# Editing a nanobody against ParA

Our target is the plasmid partitioning protein ParA, from the Pseudomonas syringae group.

Target sequence: MSLHLCRIVDGELWIKSQRVCMPYPVDTFLLSGGKVLIRLEPSAGKVFNRNIFAILMTGEVLWQIDESPHGTQADKPFISLCCDDNDQIVVGCWNGVTYAVDAENGEIRVIQFDK

Starting nanobody, numbered sequentially along the chain: EVQLVESGGGVVQPGGSLRLSCAASGFTFSSYAMYWYRQAAGIERELIASITSDGRTNYVKSVKGRFTISRDNSENTMYLQMNSLRAEDTGLYYCATLIPPRGSSTWQWHWGQGTLVTVSS

Backbone model:
Amino acid sequence: MSLHLCRIVDGELWIKSQRVCMPYPVDTFLLSGGKVLIRLEPSAGKVFNRNIFAILMTGEVLWQIDESPHGTQADKPFISLCCDDNDQIVVGCWNGVTYAVDAENGEIRVIQFDK
Amino acid sequence: EVQLVESGGGVVQPGGSLRLSCAASGFTFSSYAMYWYRQAAGIERELIASITSDGRTNYVKSVKGRFTISRDNSENTMYLQMNSLRAEDTGLYYCATLIPPRGSSTWQWHWGQGTLVTVSS
Repeated sequence: MSLHLCRIVDGELWIKSQRVCMPYPVDTFLLSGGKVLIRLEPSAGKVFNRNIFAILMTGEVLWQIDESPHGTQADKPFISLCCDDNDQIVVGCWNGVTYAVDAENGEIRVIQFDK
Repeated sequence: EVQLVESGGGVVQPGGSLRLSCAASGFTFSSYAMYWYRQAAGIERELIASITSDGRTNYVKSVKGRFTISRDNSENTMYLQMNSLRAEDTGLYYCATLIPPRGSSTWQWHWGQGTLVTVSS
């Protein structure tokens, strides 16, 4: 039931027949703890590294993810968003580092350094 | 119809403090979350603090412990207390909210004009 209340149409997020405007197209969403987590796909040439938001089912934005503190590139958005088998929120960053995300506040913790 | 007016920006030295205010009108203030965004040169606006309609707060890591968001629903006003200011806090500070227009199924962002904070010696 709850999954049918959230969808992406042409890069726009819909919650309960309400369209929620975001600054870039929404590429991916998942549900976690009664929140909708979304990953935005920034435009080419724009630096928008904090590209994951948590949105309550009321439409209120709860948090925007912390920026990765690792690597020397300026342009290092998150490129993946998923849930593991333990309901941990996992994000991959363009800099090759993988993080767990605290679903309540958007803070990140390294779980793997990749190349 | 929706109006958000920021005030309290200025020039301060590093380590100083400022208090920003956002006066809101044209909607039921107490029913919606309120937000502070910051725009530094060369980057997009970023959310730095949020306060939900029921008073839950969240902060970006770079300001946590230094900045405090609050709201006074009787005055239709949101605040940002900024302490221990650093040069990297320089930027335009925007008040924002996400609400549907009357009769609309589309929640839209509404923004103030911004208030400039400059942290320099």

Every complex here is a model and every binding outcome a prediction, with nothing measured.

## The CDR3 loop

We begin with P100R. Bearing this edit, the binder is predicted to bind far less strongly, so we keep the starting design. Binder P100, in CDR3, has no stable contact with the target, yet with arginine there the nanobody cannot be placed reliably. Lost contacts do not explain this, but proline restricts the backbone and may help shape the loop.

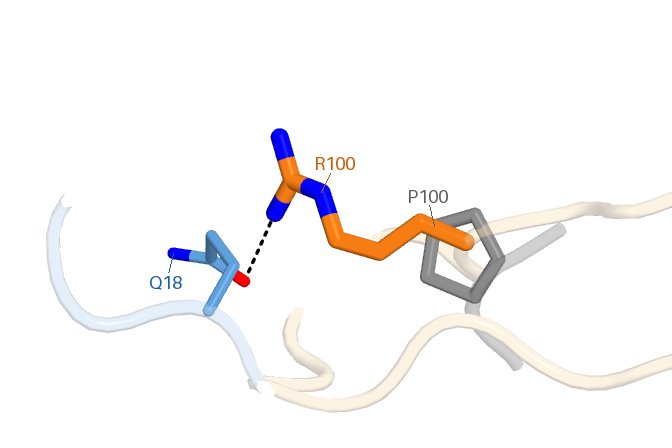
P100R near target Q18, with the old side chain in gray, the new one in orange and the target in blue. The close-ups each come from a single predicted structure, whose polar contacts are dashed; the text goes by what most predictions agree on, which may be fewer bonds.

Next comes N58H/W107P, and predicted affinity drops sharply. We set it aside. In the starting binder, N58 in CDR2 rests against target N105. W107 hydrogen-bonds to target Q18, lies against Q18, T58 and G59, and pairs its backbone with those of R19 and C21. The variant has no dependable binding arrangement. Proline lacks a backbone NH and plausibly breaks that pairing, although N58H may contribute too.

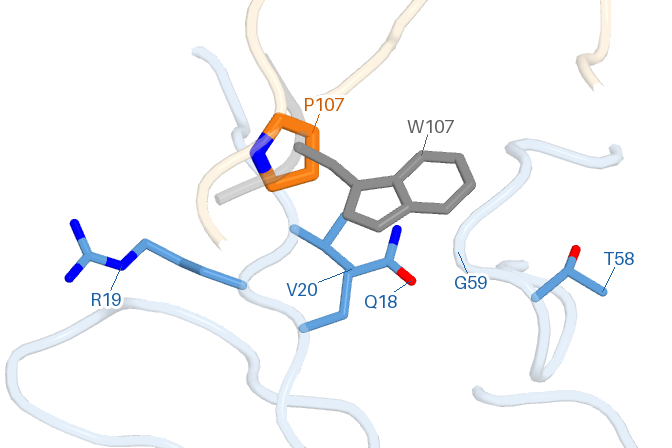
W107P beside target Q18, R19, V20, T58 and G59.

Relative to the running best, T106V strengthens the modelled association, and we carry it forward. Binder T106 both touches and hydrogen-bonds to target R19. Valine swaps the hydroxyl for a methyl and keeps only the packing, perhaps suiting the hydrocarbon stem of that arginine. Elsewhere, binder N58 gains a hydrogen bond to the backbone of target L62, while binder R56 comes close to the like charge of target K35.

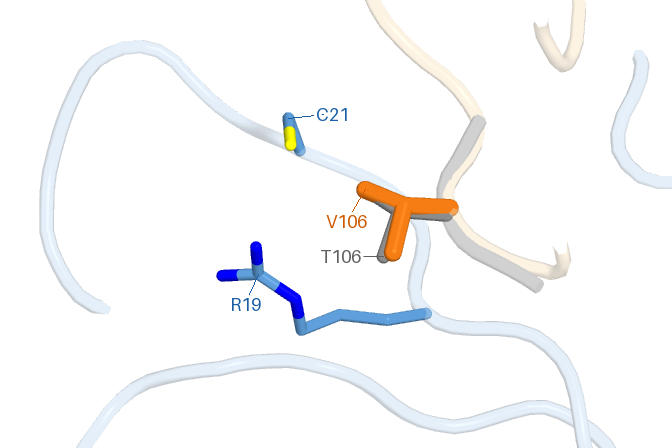
T106V with target R19 and C21.

In the A33S/W107R variant, the binder's predicted hold is stronger, and both edits join the running best. In CDR1, S33 keeps alanine's backbone hydrogen bond to target E60 and adds one from its hydroxyl, though binder S53 loses its bonds to that glutamate. R107 preserves tryptophan's bonds to target Q18, R19 and C21 and its contact with V20 and G59. It gives up packing against Q18 and T58 but bonds to the T58 backbone. Either new donor could account for the gain.

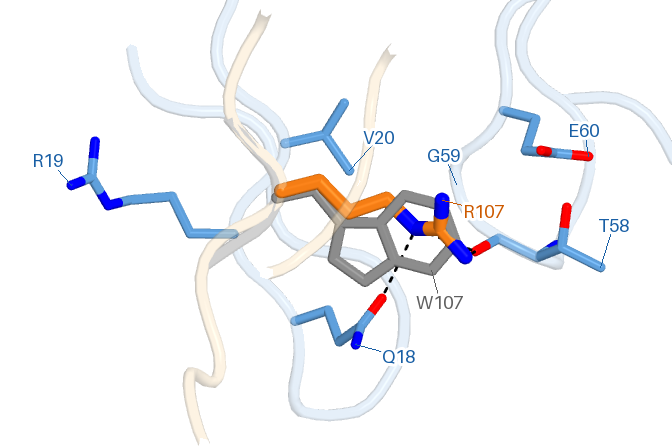
W107R among target Q18, R19, V20, T58, G59 and E60.

Against the target, the L98F/P100R form is predicted to perform worse than the running best, so we leave it. Binder L98 only grazes target V20, C21, G59 and V61, whereas phenylalanine presses against them. Binder R100 and R107 both settle against target Q18. However, R107 loses contact with target V20, and binder W109 loses its hydrogen bond to the C21 backbone. The added bulk may displace neighbours that were already well seated.

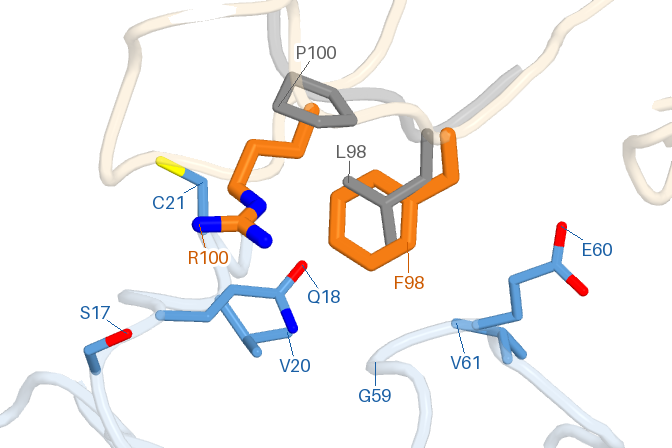
L98F/P100R with target Q18, V20, C21, G59 and V61.

When P100Q/R107I is compared with the running best, its computed binding is much worse, and neither edit stays. Q100 touches and hydrogen-bonds to target Q18, which proline hardly reaches. I107 retains the backbone pairing and leans on Q18, but its nonpolar side chain cannot make arginine's bonds to target Q18 and T58, and the V20 and G59 contacts disappear. Binder L98 gains contact with target E60, while binder R56 loses its contact with L62 and its hydrogen bond and salt bridge to E104. The losses apparently outweigh the gains.

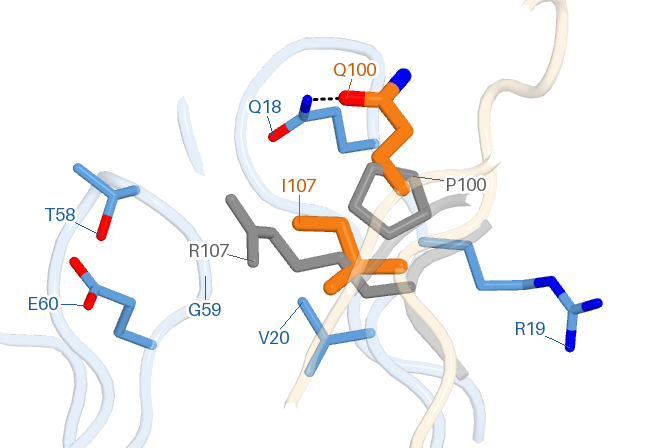
P100Q/R107I with target Q18, R19, V20, T58 and G59.

## CDR1, CDR2 and the target stretch from E60 to Q64

Bearing Y32H/N58F, the binder is expected to bind more strongly, and this becomes our running best. Binder position 32 only brushes target E60, whether as tyrosine or histidine. The visible change is at binder position 58, which trades target N105 for packing against W63 and Q64. An aromatic ring beside a tryptophan is reasonable chemistry, but this design alone cannot tell us which edit matters.

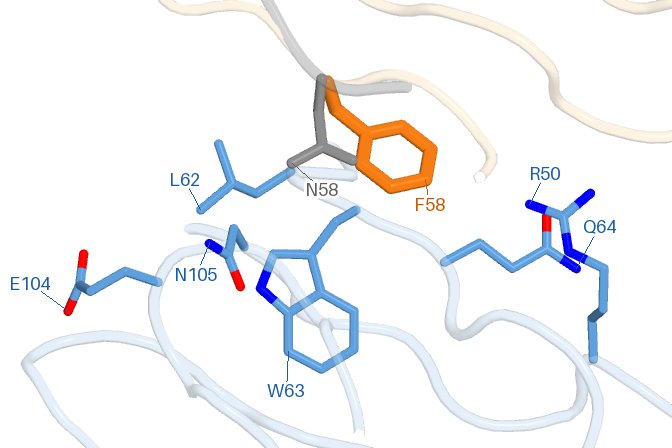
N58F beside target L62, W63, Q64 and N105.

For S33N/V106D, predicted affinity is far down, and we discard the pair. Binder S33 hydrogen-bonds to and touches target E60, and V106 lies on target R19, but the variant yields no trustworthy complex. You might expect aspartate to pair with that arginine. It may instead spoil a nonpolar contact, or asparagine may be too large beside E60.

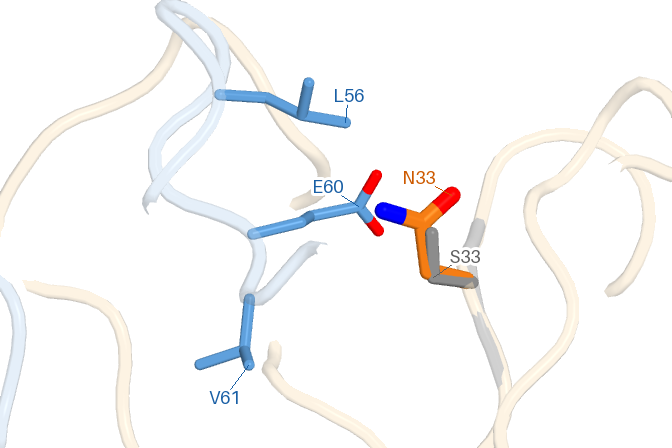
S33N, laid onto the earlier design's pose, with target L56, E60 and V61.

Relative to the running best, S33T/L98I weakens the predicted association and is not kept. T33 preserves serine's contacts with target E60, and I98 now leans on that glutamate, which leucine only skims. Meanwhile, binder S50 loses its hydrogen bond to the backbone of target L62, and R107 comes away from target V20. Both new side chains branch next to the backbone, which may nudge the loops out of position.

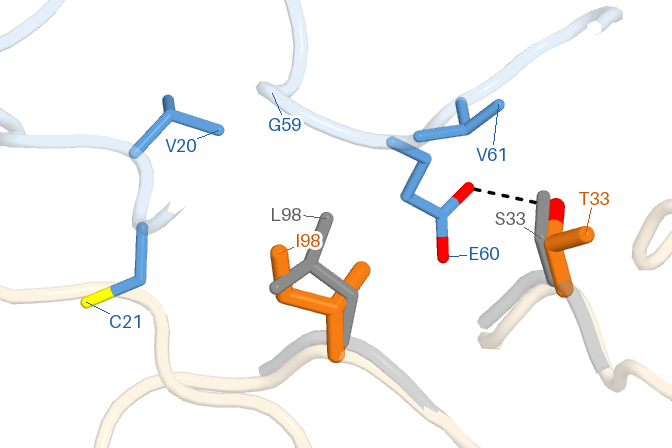
S33T/L98I with target V20, C21, G59, E60 and V61.

In the F58N variant, the binder's modelled hold is about unchanged, so F58 stays. The restored asparagine gives up target Q64, touches W63 and N105, and hydrogen-bonds to the E104 backbone. Phenylalanine therefore seems dispensable. That points indirectly to Y32H as the source of the earlier gain, although histidine's slight contact does not explain it.

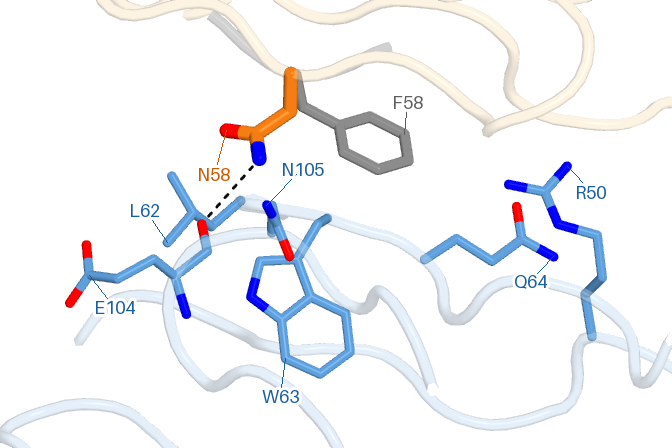
F58N beside target W63, Q64, E104 and N105.

The T52Q/S104Y form performs worse than the running best in the prediction, and we drop it. In CDR2, Q52 remains at the fringe of target L56 and L62, just like threonine. In CDR3, S104 grazes target Q18, while tyrosine finds no lasting partner. The shifts come elsewhere: binder S50 loses its bond to target L62, S33 stops packing against E60, and F58 trades Q64 for N105. New contacts from binder E44 to target F48 and from binder L47 to target Q64 apparently do not compensate.

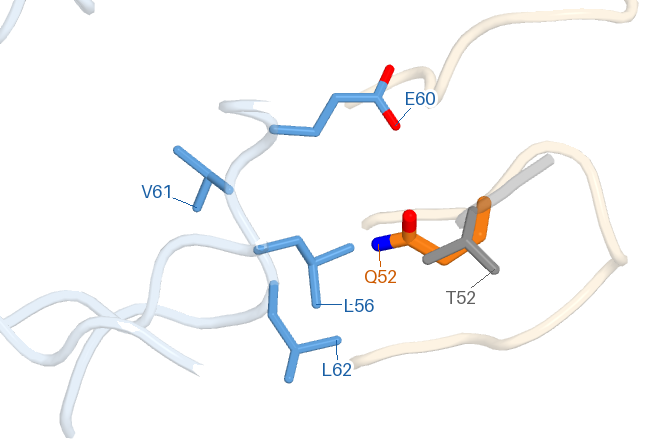
T52Q near target L56, E60, V61 and L62.

## Contacts with the target's backbone

Set beside the running best, Y35H/R107E has far worse computed binding, so we move on without it. Binder Y35, in CDR1, lies against target V61 and hydrogen-bonds to its backbone, while R107 bonds to target Q18 and the T58 backbone. The variant cannot be positioned with confidence. Histidine may be too short to replace tyrosine, and glutamate cannot donate hydrogen bonds as arginine does. Either could be responsible.

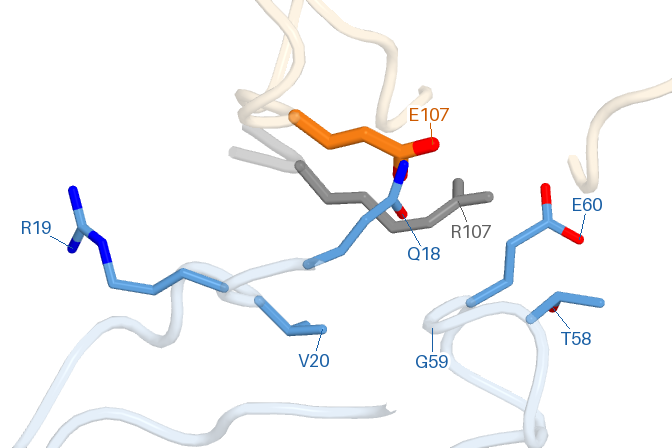
R107E, laid onto the earlier design's pose, with target Q18, V20, T58, G59 and E60.

Bearing Y35E alone, the binder is predicted to bind much less strongly, and tyrosine stays. No reliable complex emerges, and this time we can assign the loss to one position. Glutamate, like histidine, lacks tyrosine's long reach to a hydroxyl donor, so it probably cannot reproduce the contacts with target V61. Its charge may also be unwelcome near target E60.

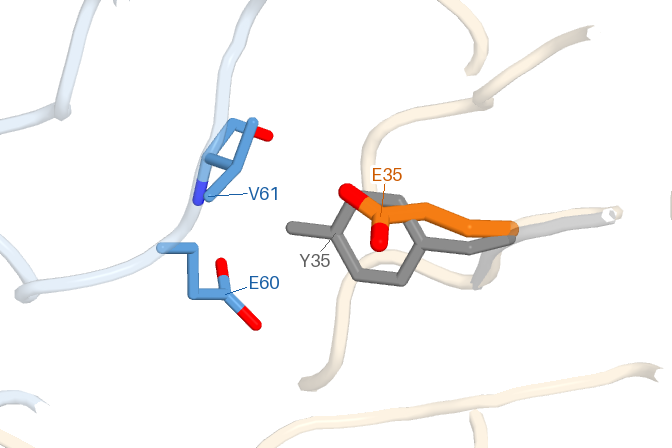
Y35E, laid onto the earlier design's pose, with target E60 and V61.

With S105P/R107Y, predicted affinity falls steeply, and the running best stands. Binder S105 pairs backbone to backbone with target R19, and R107 does so with R19 and C21. After the edits, the model finds no convincing placement. Proline could disrupt this strand-like pairing, but we cannot separate its effect from tyrosine's.

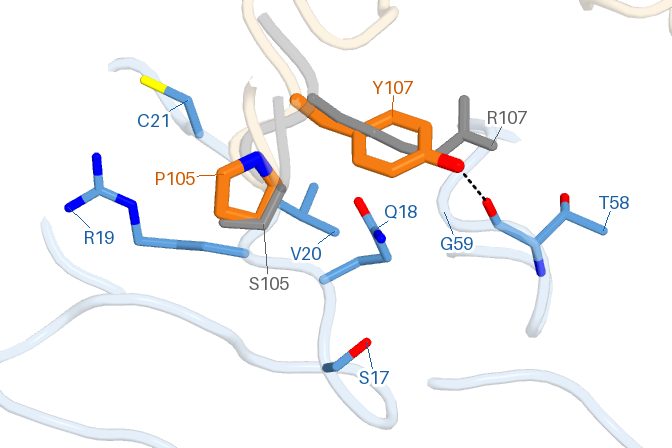
S105P/R107Y along target S17 to C21, with T58 and G59.

## CDR2 beside target L62 and W63

Relative to the running best, T52S/F58N leaves the predicted association much the same, and we adopt neither edit. Serine loses threonine's faint contact with target L56 and L62. Where F58 rests on target W63 and Q64, N58 only skirts L62, W63, E104 and N105. In the binder's framework, E44 gains contact with target F48, and L47 touches W63 and bonds through its backbone to Q64. These may compensate, or the two edited side chains may simply contribute little.

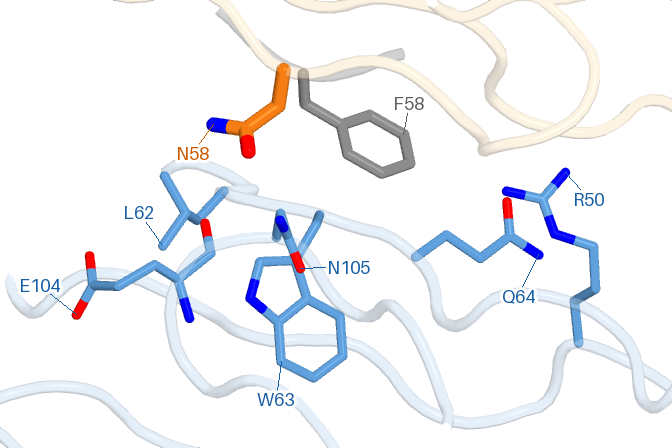
F58N with target L62, W63, Q64, E104 and N105.

## CDR3 between target Q18 and T58

In the R107Y variant, the binder's predicted hold is far weaker, so we keep arginine. This edit alone leaves no credible binding arrangement, without any proline at binder position 105. Bulk or aromaticity is unlikely to be the whole reason, because tryptophan fits here in earlier designs. Arginine and tryptophan both carry side-chain NH donors and both bond to target Q18. Tyrosine may present its hydroxyl at an unsuitable distance or angle.

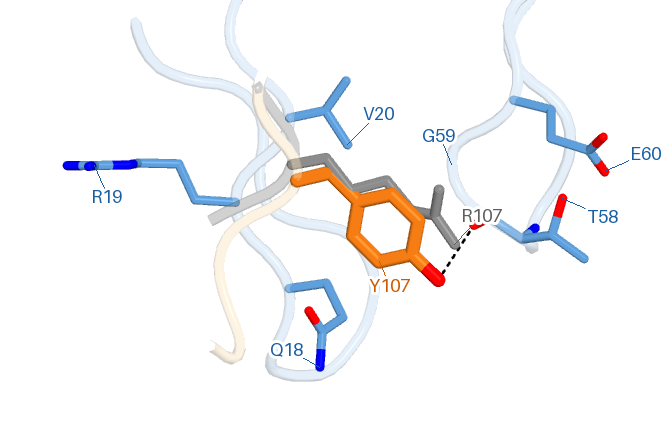
R107Y among target Q18, R19, V20, T58, G59 and E60.

Against the target, the S105R/R107Q form is predicted to perform far worse than the running best, and it is not retained. R105 keeps serine's backbone bond to target R19 and adds contact with S17. Q107 still bonds to target Q18, R19 and T58, but loses the backbone pairing with C21 and the contact with V20. Farther off, binder F58 and V60 come away from target Q64 and R50 respectively, while binder L47 gains W63. Keeping the bonds to Q18 and T58 is not enough here, although either edit could cause the loss.

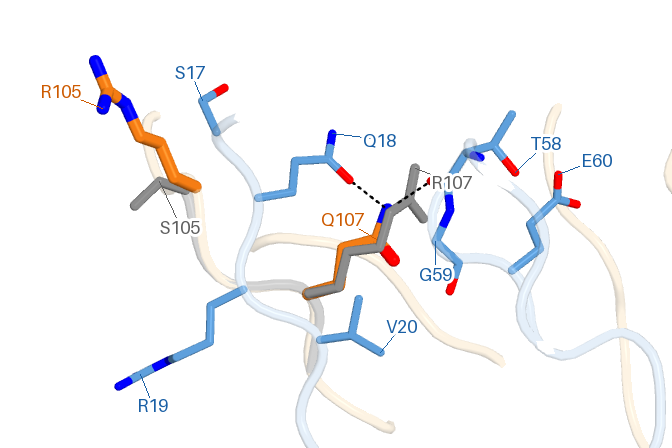
S105R/R107Q with target S17, Q18, R19, V20, T58 and G59.

## The whole interface

The best design overall carries Y32H/A33S/N58F/T106V/W107R. It is predicted to bind far better than the starting nanobody, and its interface is modelled with confidence.

Final sequence: EVQLVESGGGVVQPGGSLRLSCAASGFTFSSHSMYWYRQAAGIERELIASITSDGRTFYVKSVKGRFTISRDNSENTMYLQMNSLRAEDTGLYYCATLIPPRGSSVRQWHWGQGTLVTVSS

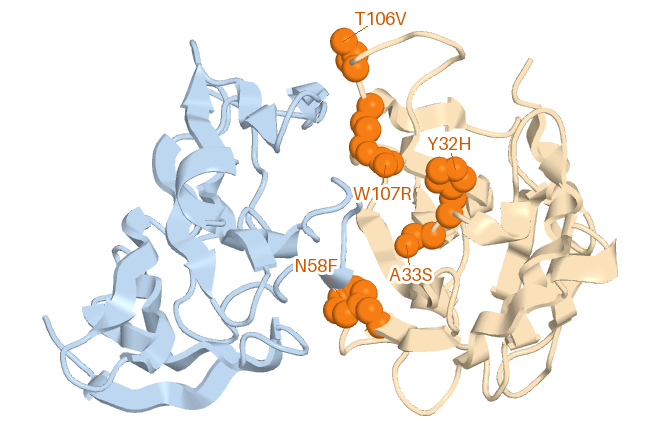
The final complex, with the target in pale blue, the binder in pale orange and the side chains that differ from the start as orange spheres.

So what does this target want? The predictions favor a CDR3 whose backbone at positions 105 and 107 pairs with target R19 and C21. Between them, they prefer nonpolar valine to threonine at 106. At 107 they favor arginine, a long donor that reaches target Q18 and T58 while lying against V20 and G59, with tryptophan also workable. Binder W109 adds a bond to target C21 and packing against V61.

On the other target stretch, the favored binder has a small hydroxyl side chain at 33 for E60, tyrosine at 35 for V61, and S50 bonded to the L62 backbone. H32 seems worth keeping, for reasons the contacts leave open, and position 58 accepts phenylalanine or asparagine. The framework, never edited here, supplies salt bridges from binder E46 to target R50 and from binder K64 to target E107.

The predictions argue most directly against P100R, Y35E and R107Y. From paired edits, they also suggest avoiding proline at binder positions 105 and 107, acidic residues at 106 and 107, and larger or differently branched side chains at 33 and 98. Above all, they favor protecting the hydrogen bonds to the target's backbone over adding packing at their expense.